The starting design is a nanobody directed at a fasciclin domain-containing protein from an Acidimicrobiia bacterium.

Target sequence: MWEILDTCLELSKARDYVEQAGLQDLLDDIEAPMTLLAPTNDAFEQLEQSPGGSELLADDEQLRDLMERHILQGRVRSGELFADEELETFGGDVLAVDLENETIEDATVEAPDLEEGNGVVHAIDLVLLP

Starting nanobody: QVQLQESGGGLVQPGGSLRLSCAASGSGFRVLISGWYRQVPGKERELVATIITEGWTVFADSARGRFTISRGNAKNTVYLQMNNLKPEDTAVYYCWSLVRGGRQYETWGQGTQVTVSS

This is the structural model for those sequences.
Amino acid sequence: MWEILDTCLELSKARDYVEQAGLQDLLDDIEAPMTLLAPTNDAFEQLEQSPGGSELLADDEQLRDLMERHILQGRVRSGELFADEELETFGGDVLAVDLENETIEDATVEAPDLEEGNGVVHAIDLVLLP
Amino acid sequence: QVQLQESGGGLVQPGGSLRLSCAASGSGFRVLISGWYRQVPGKERELVATIITEGWTVFADSARGRFTISRGNAKNTVYLQMNNLKPEDTAVYYCWSLVRGGRQYETWGQGTQVTVSS
Repeated sequence: MWEILDTCLELSKARDYVEQAGLQDLLDDIEAPMTLLAPTNDAFEQLEQSPGGSELLADDEQLRDLMERHILQGRVRSGELFADEELETFGGDVLAVDLENETIEDATVEAPDLEEGNGVVHAIDLVLLP
Repeated sequence: QVQLQESGGGLVQPGGSLRLSCAASGSGFRVLISGWYRQVPGKERELVATIITEGWTVFADSARGRFTISRGNAKNTVYLQMNNLKPEDTAVYYCWSLVRGGRQYETWGQGTQVTVSS
């Protein structure tokens, strides 16, 4: 998974925030595959520019909780993402899925099924705020 | 297009309270982040409060401890409860939101006047 985040130019902020949240080892665990709903750089920039957004992302506890909301256990490919109206995250949150519009909490999947090694990455166009 | 409409402004004595409401209307949108700004004539508009999540709110120093911000269940209504009002709180108060409706964009209300005077 880390190689996908490292080589994809539009996901460099997602990579940096995963590292800042201390979640790199979780996503690199070959024995426990994970799926990352990775917001694009534009999605993070819009939050950073919002009043209070950069402060939220600088708070270690809030950032970790936020990033865990973007992680699913196992290899969840795009077909499975839109198989049910709910997705349970690693952090314990439940994400609403709109099957008709193919959105997750109103986020659109811009680049699905980026697979290398033990994990799956989906690029999404919105940071998933609780 | 999303439209924001403020209400609840008016004239109040020092030490009094007001509750401002802002309703988002339209179709095909979701409110992501909500906030309140205020502007005194001849000065720049300044942030009063923002709510990003139910657990993450930010206040200007002048508002902290006296004002609270909350949202309605669908996030389509944001409230600013203003207690212990002072003459320096006199301003036009603007509702602001970051909205998702195909794309993300900011939108503003038309403003509501708050006047604190004895």

Residues are numbered sequentially along each chain, without an antibody scheme. The nanobody's CDR2 lies over the target's P51–G52 loop and the helical stretch after it. CDR1 and CDR3 reach the target's acidic D106 and D125 and its nonpolar L126 and L129. All structures and outcomes here are computed rather than measured, with each binding change reflecting how a structure prediction model rates the variant's interface.

Problem: T50, in the binder's CDR2, rests against target P51. What does T50V do?

Solution: Predicted binding is reduced, so threonine stays. Valine is similar in size and still meets P51, which suggests that the threonine hydroxyl contributes something a methyl group cannot.

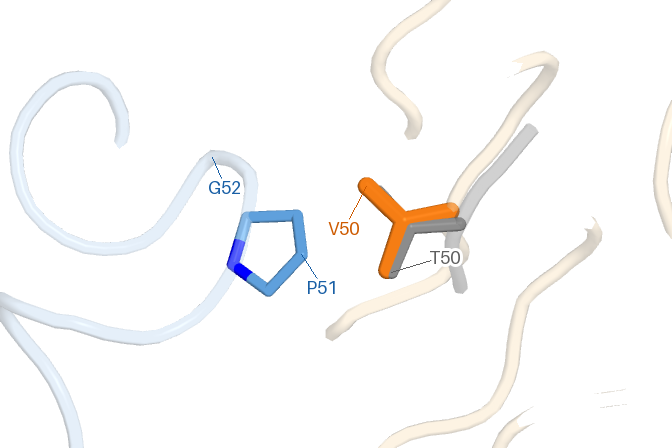
T50V beside target P51 and G52, with the old side chain gray, the new one orange and target residues blue. These views use one predicted model apiece and draw its polar contacts as dashes; a bond that most other predictions lack is treated as absent in the text.

Problem: In CDR1, R30 lies against target D106 and forms a salt bridge with it. How does the uncharged R30M fare?

Solution: Predicted binding is essentially unchanged, and the mutation is not kept. Methionine touches target E105 and D106. Elsewhere, binder R100 gains a salt bridge to D106, while target Q46 gains contact with binder L98 and loses its hydrogen bond to binder Q104. These shifts may offset one another.

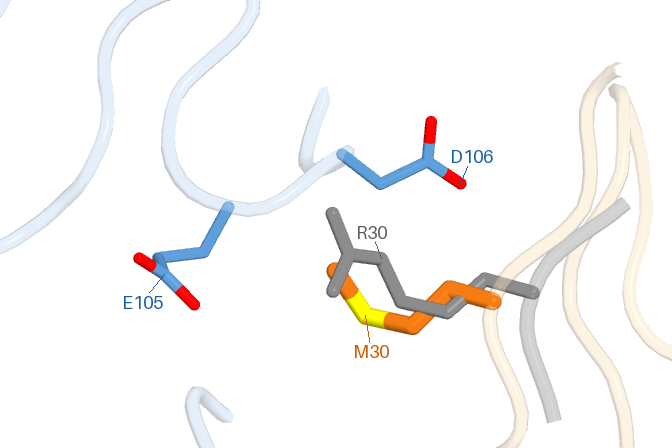
R30M with target E105 and D106.

Problem: W56 in CDR2 hydrogen-bonds to the backbone of target G52 and covers E55, L56, D59 and Q62. Q104 in CDR3 hydrogen-bonds to target Q46 and touches L126. What follows from W56I+Q104H?

Solution: The modelled interaction gets far weaker, and both mutations are dropped. The nanobody can no longer be placed reliably on the target. Losing the broad aromatic face is a plausible cause, but neither mutation is tested alone.

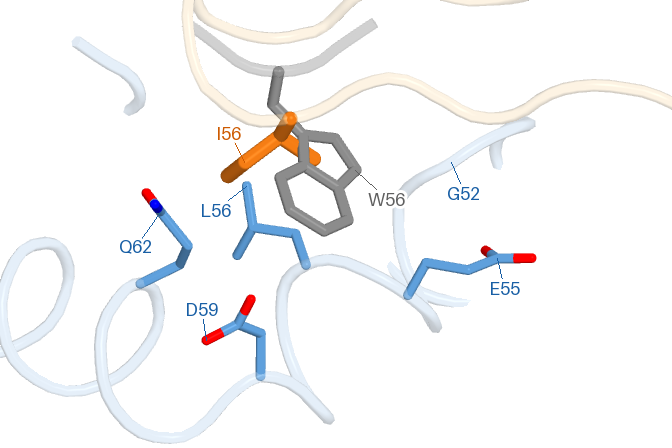
W56I with target G52, E55, L56, D59 and Q62.

Problem: R30Y puts a phenol ring where the binder's arginine pairs with target D106. Which way does the prediction move?

Solution: This variant scores below the starting design. Tyrosine touches D106 and hydrogen-bonds to target E105, but binder I33 loses contact with target L129. The rigid ring may shift how CDR1 sits.

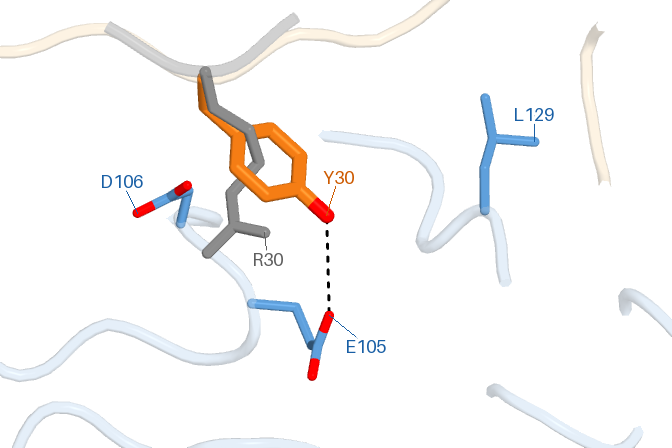
R30Y with target E105, D106 and L129.

Problem: What if R30W replaces that same salt-bridging arginine with an indole?

Solution: The mutation is expected to reduce affinity, so R30 remains. Tryptophan lies against target E105 and D106, and binder R100 adds a salt bridge to D106. Since methionine is tolerated and both rings fare worse, a slender, flexible chain may matter more here than charge.

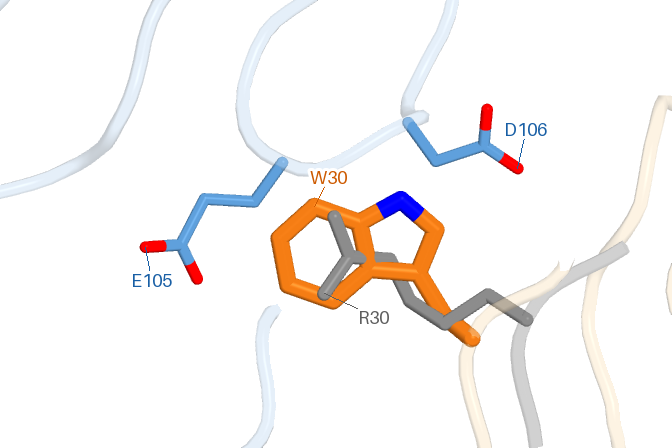
R30W beside target E105 and D106.

Problem: L98 in CDR3 only grazes target S50. What comes of L98M?

Solution: The modelled interaction holds steady, and leucine is retained. Methionine skims S50 just as lightly, so the exchange probably offers the target nothing new.

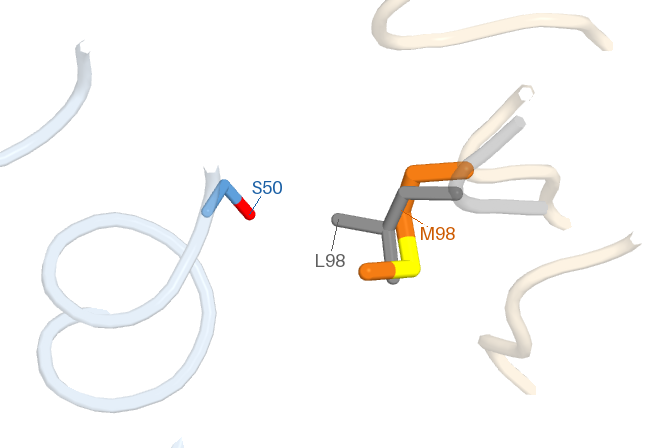
L98M near target S50.

Problem: L32 in CDR1 makes faint contact with target L126 and L129, as binder L98 does with target S50. How does L32I+L98F compare?

Solution: The pair is predicted to destabilize the complex and is set aside. Isoleucine still hardly reaches the target leucines, while phenylalanine now meets target Q46. These contacts do not explain the decline or show which mutation causes it.

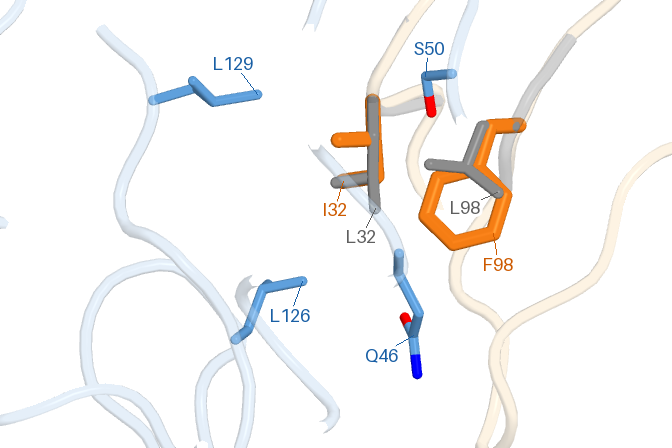
L32I+L98F with target Q46, S50, L126 and L129.

Problem: Take binder L32 alone, at the fringe of target L126 and L129. What happens with L32Y?

Solution: Predicted binding is improved, making this the best design so far. Tyrosine settles against both leucines and hydrogen-bonds to the backbone of target V127. Its longer side chain probably spans a gap, covering nonpolar surface with the ring while the hydroxyl reaches the main chain.

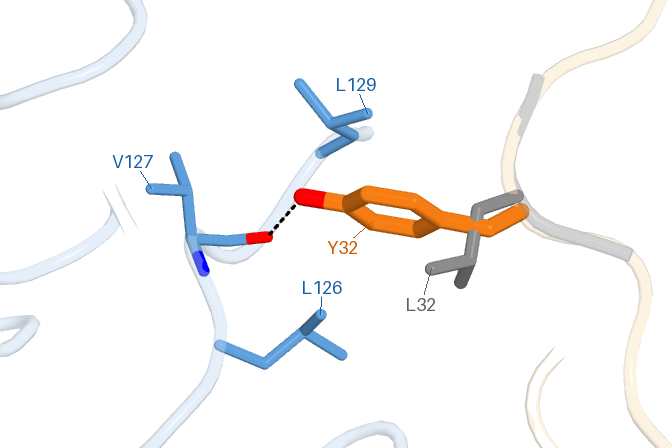
L32Y with target L126, V127 and L129.

Problem: With Y32 in place, consider V58 in CDR2, which sits against target G52. What is the effect of V58T?

Solution: The variant scores about level with the best design so far and is not adopted. Threonine has only a glancing contact with G52, suggesting that close packing here contributes little.

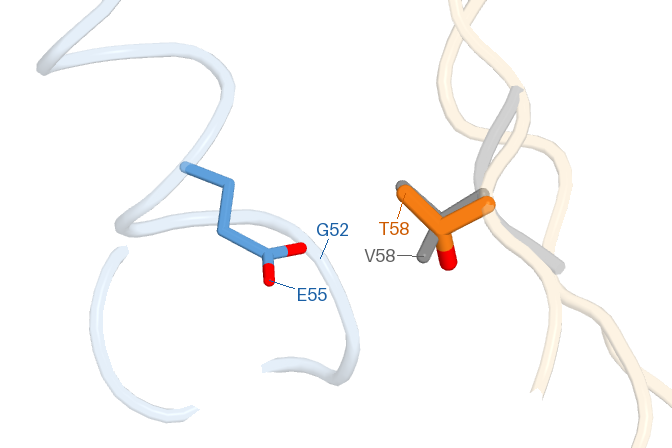
V58T near target G52 and E55.

Problem: Binder I52 in CDR2 contacts target G52, L56 and L129, while binder Q104 touches and hydrogen-bonds to target Q46. Where does I52V+Q104L lead?

Solution: The modelled interaction gets stronger, and both mutations are carried forward. Valine keeps the same partners. Leucine gives up the hydrogen bond but lies against target Q46 and L126, while binder R100 loses its packing against L126. Better nonpolar coverage by L104 could explain the gain, though neither mutation can be credited separately.

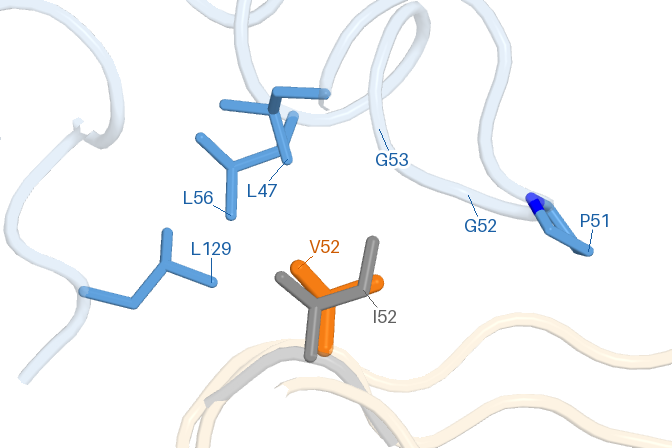
I52V among target P51, G52, L56 and L129.

Problem: Binder Y32 covers target L126 and L129 and bonds to the V127 backbone. Asparagine also forms hydrogen bonds, so what does Y32N do?

Solution: Predicted binding is sharply reduced, and tyrosine stays. No dependable bound arrangement emerges. Asparagine is probably too short to reach the backbone and too polar to cover the leucines.

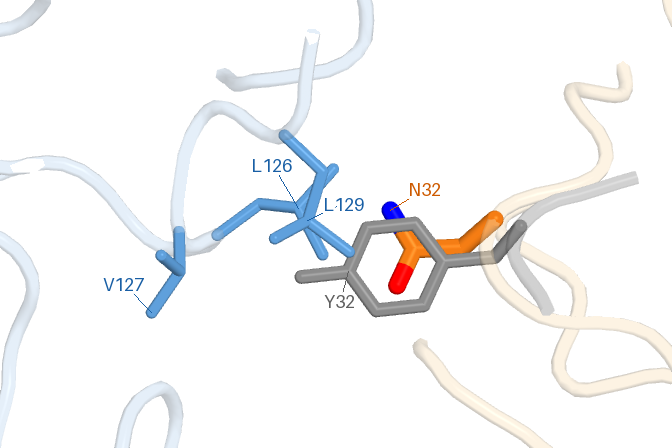
Y32N with target L126, V127 and L129.

Problem: R100 in CDR3 forms a salt bridge with target D125 and a hydrogen bond to the D106 backbone. How does R100M turn out?

Solution: It scores below the best design so far. Methionine makes neither interaction and merely brushes D106. Binder R30 gains a salt bridge to target E105, apparently too little to compensate.

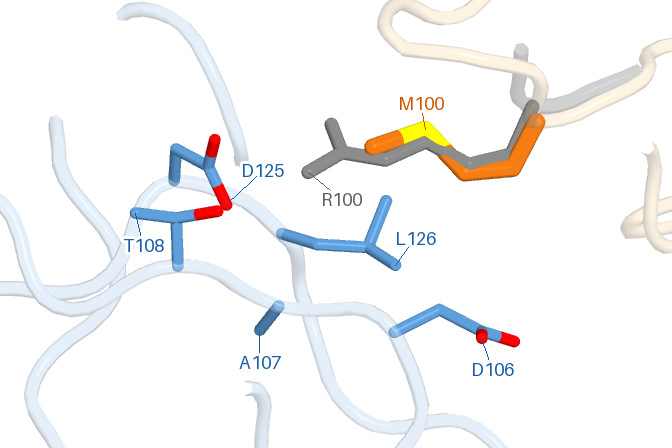
R100M with target D106, A107, T108, D125 and L126.

Problem: Binder W56 spans target E55, L56, D59 and Q62 and donates a hydrogen bond to the G52 backbone. What should we expect from W56F?

Solution: The mutation is expected to enhance affinity and joins the best design so far. Phenylalanine keeps the packing partners without the hydrogen bond, and binder V52 and T53 lose contact with target L129. The contacts alone do not explain the gain, though a smaller ring may fit this surface more comfortably.

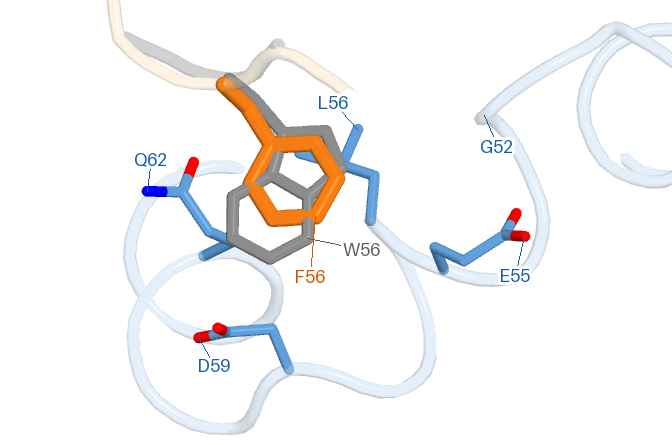
W56F with target G52, E55, L56, D59 and Q62.

Problem: I33 in CDR1 leans on target L129. What happens when I33L moves the side chain's branch point?

Solution: The modelled interaction gets weaker, so isoleucine is kept. Leucine comes near target L47, S50, P51 and L129 without seating firmly on any. Branching close to the backbone may be what holds this side chain against L129.

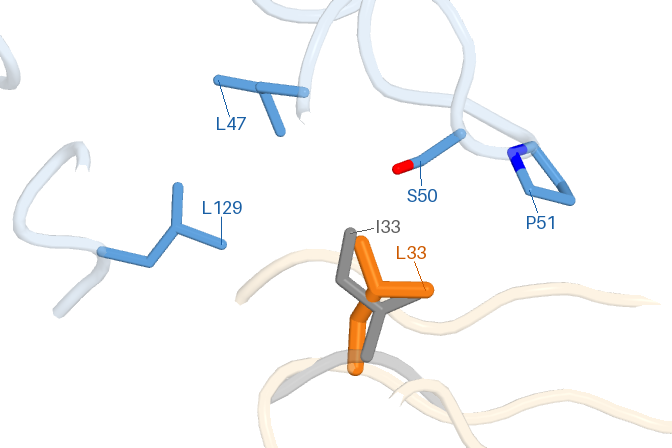
I33L among target L47, S50, P51 and L129.

Problem: Binder R30 pairs with target D106, and binder R100 engages target D125 and the D106 backbone. What is the result of R30Y+R100Q?

Solution: Together they are predicted to destabilize the complex, and both arginines stay. Tyrosine touches D106, while glutamine preserves the backbone hydrogen bond and meets target L126, but both salt bridges vanish. Lost charge may contribute, although R30Y was unfavorable alone and glutamine's share is uncertain.

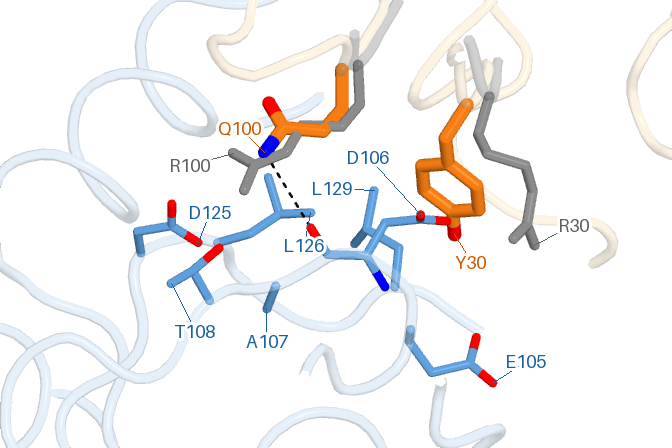
R30Y+R100Q with target E105, D106, D125 and L126.

Problem: G55 in CDR2 is just within reach of target Q62. What does adding a side chain through G55L do?

Solution: Predicted binding is about the same, and glycine remains. Leucine makes no firmer contact with Q62, so its added bulk probably lies outside the interface.

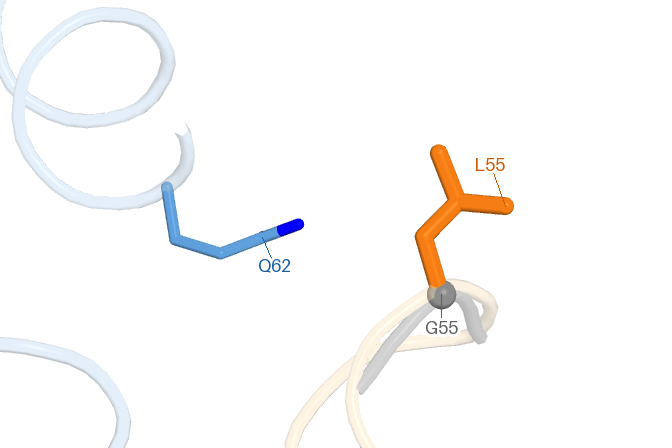
G55L near target Q62.

Problem: L98A trims the binder leucine that skims target S50. How does the complex respond?

Solution: Expected affinity hardly changes, and the mutation is not taken up. Alanine has no persistent target contact. Together with L98M, this suggests that the leucine contributes little to the interface.

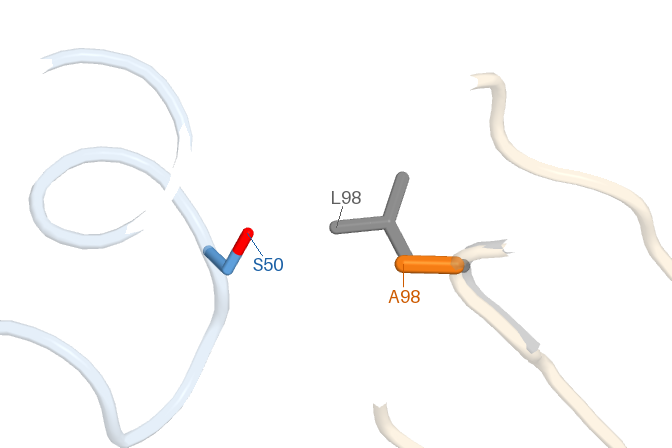
L98A near target S50.

Problem: R100E reverses the charge of the binder residue that bonds to target D125 and the D106 backbone. What is the outcome?

Solution: Predicted binding is reduced, and arginine is retained. Glutamate only grazes target D106 and L126, although binder V52 regains contact with target L129. As with methionine, losing arginine's polar interactions is the likely cost, and the nearby aspartates may also repel a carboxylate.

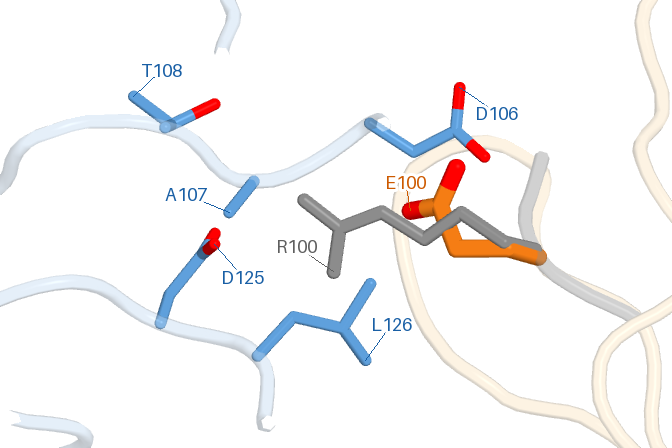
R100E with target D106, A107, T108, D125 and L126.

The best design overall carries L32Y+I52V+W56F+Q104L. It scores far above the starting design, and its interface is predicted with confidence.

Final nanobody: QVQLQESGGGLVQPGGSLRLSCAASGSGFRVYISGWYRQVPGKERELVATIVTEGFTVFADSARGRFTISRGNAKNTVYLQMNNLKPEDTAVYYCWSLVRGGRLYETWGQGTQVTVSS

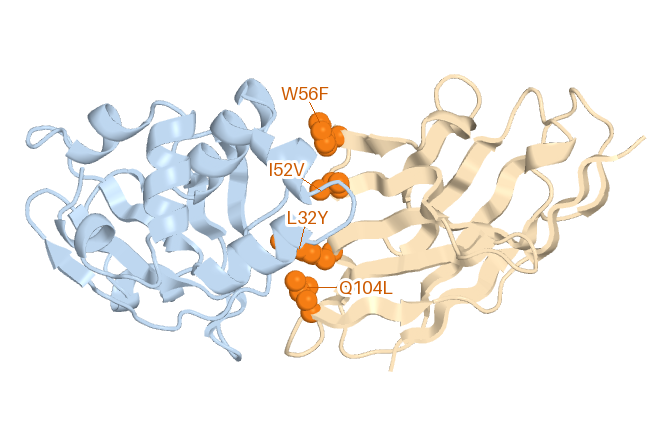
The final complex, with the target pale blue, the binder pale orange and side chains that differ from the start as orange spheres.

What, then, does this target want from a binder? Over its L126 and L129, the predictions favor well-fitted nonpolar surface: tyrosine at binder position 32, which also bonds to the target's V127 backbone, and isoleucine at 33. Leucine at binder position 104 and valine at 52 are favored as a pair. Against target E55, L56, D59 and Q62, they favor an aromatic residue at binder position 56, with phenylalanine ahead of tryptophan.

Near the target's acidic D106 and D125, the predictions favor arginine at binder position 100 and a flexible chain, arginine or methionine, at 30. Target P51 is cradled by binder L47, W96 and T50. In the final model T50 also hydrogen-bonds to the P51 backbone, which may explain the preference for threonine.

The binder changes to avoid, by these predictions, are a short polar residue at 32, aromatic rings at 30, leucine at 33, valine at 50, and a nonpolar or acidic residue at 100. The single mutations tried at the peripheral positions 55, 58 and 98 leave predicted binding about where it was.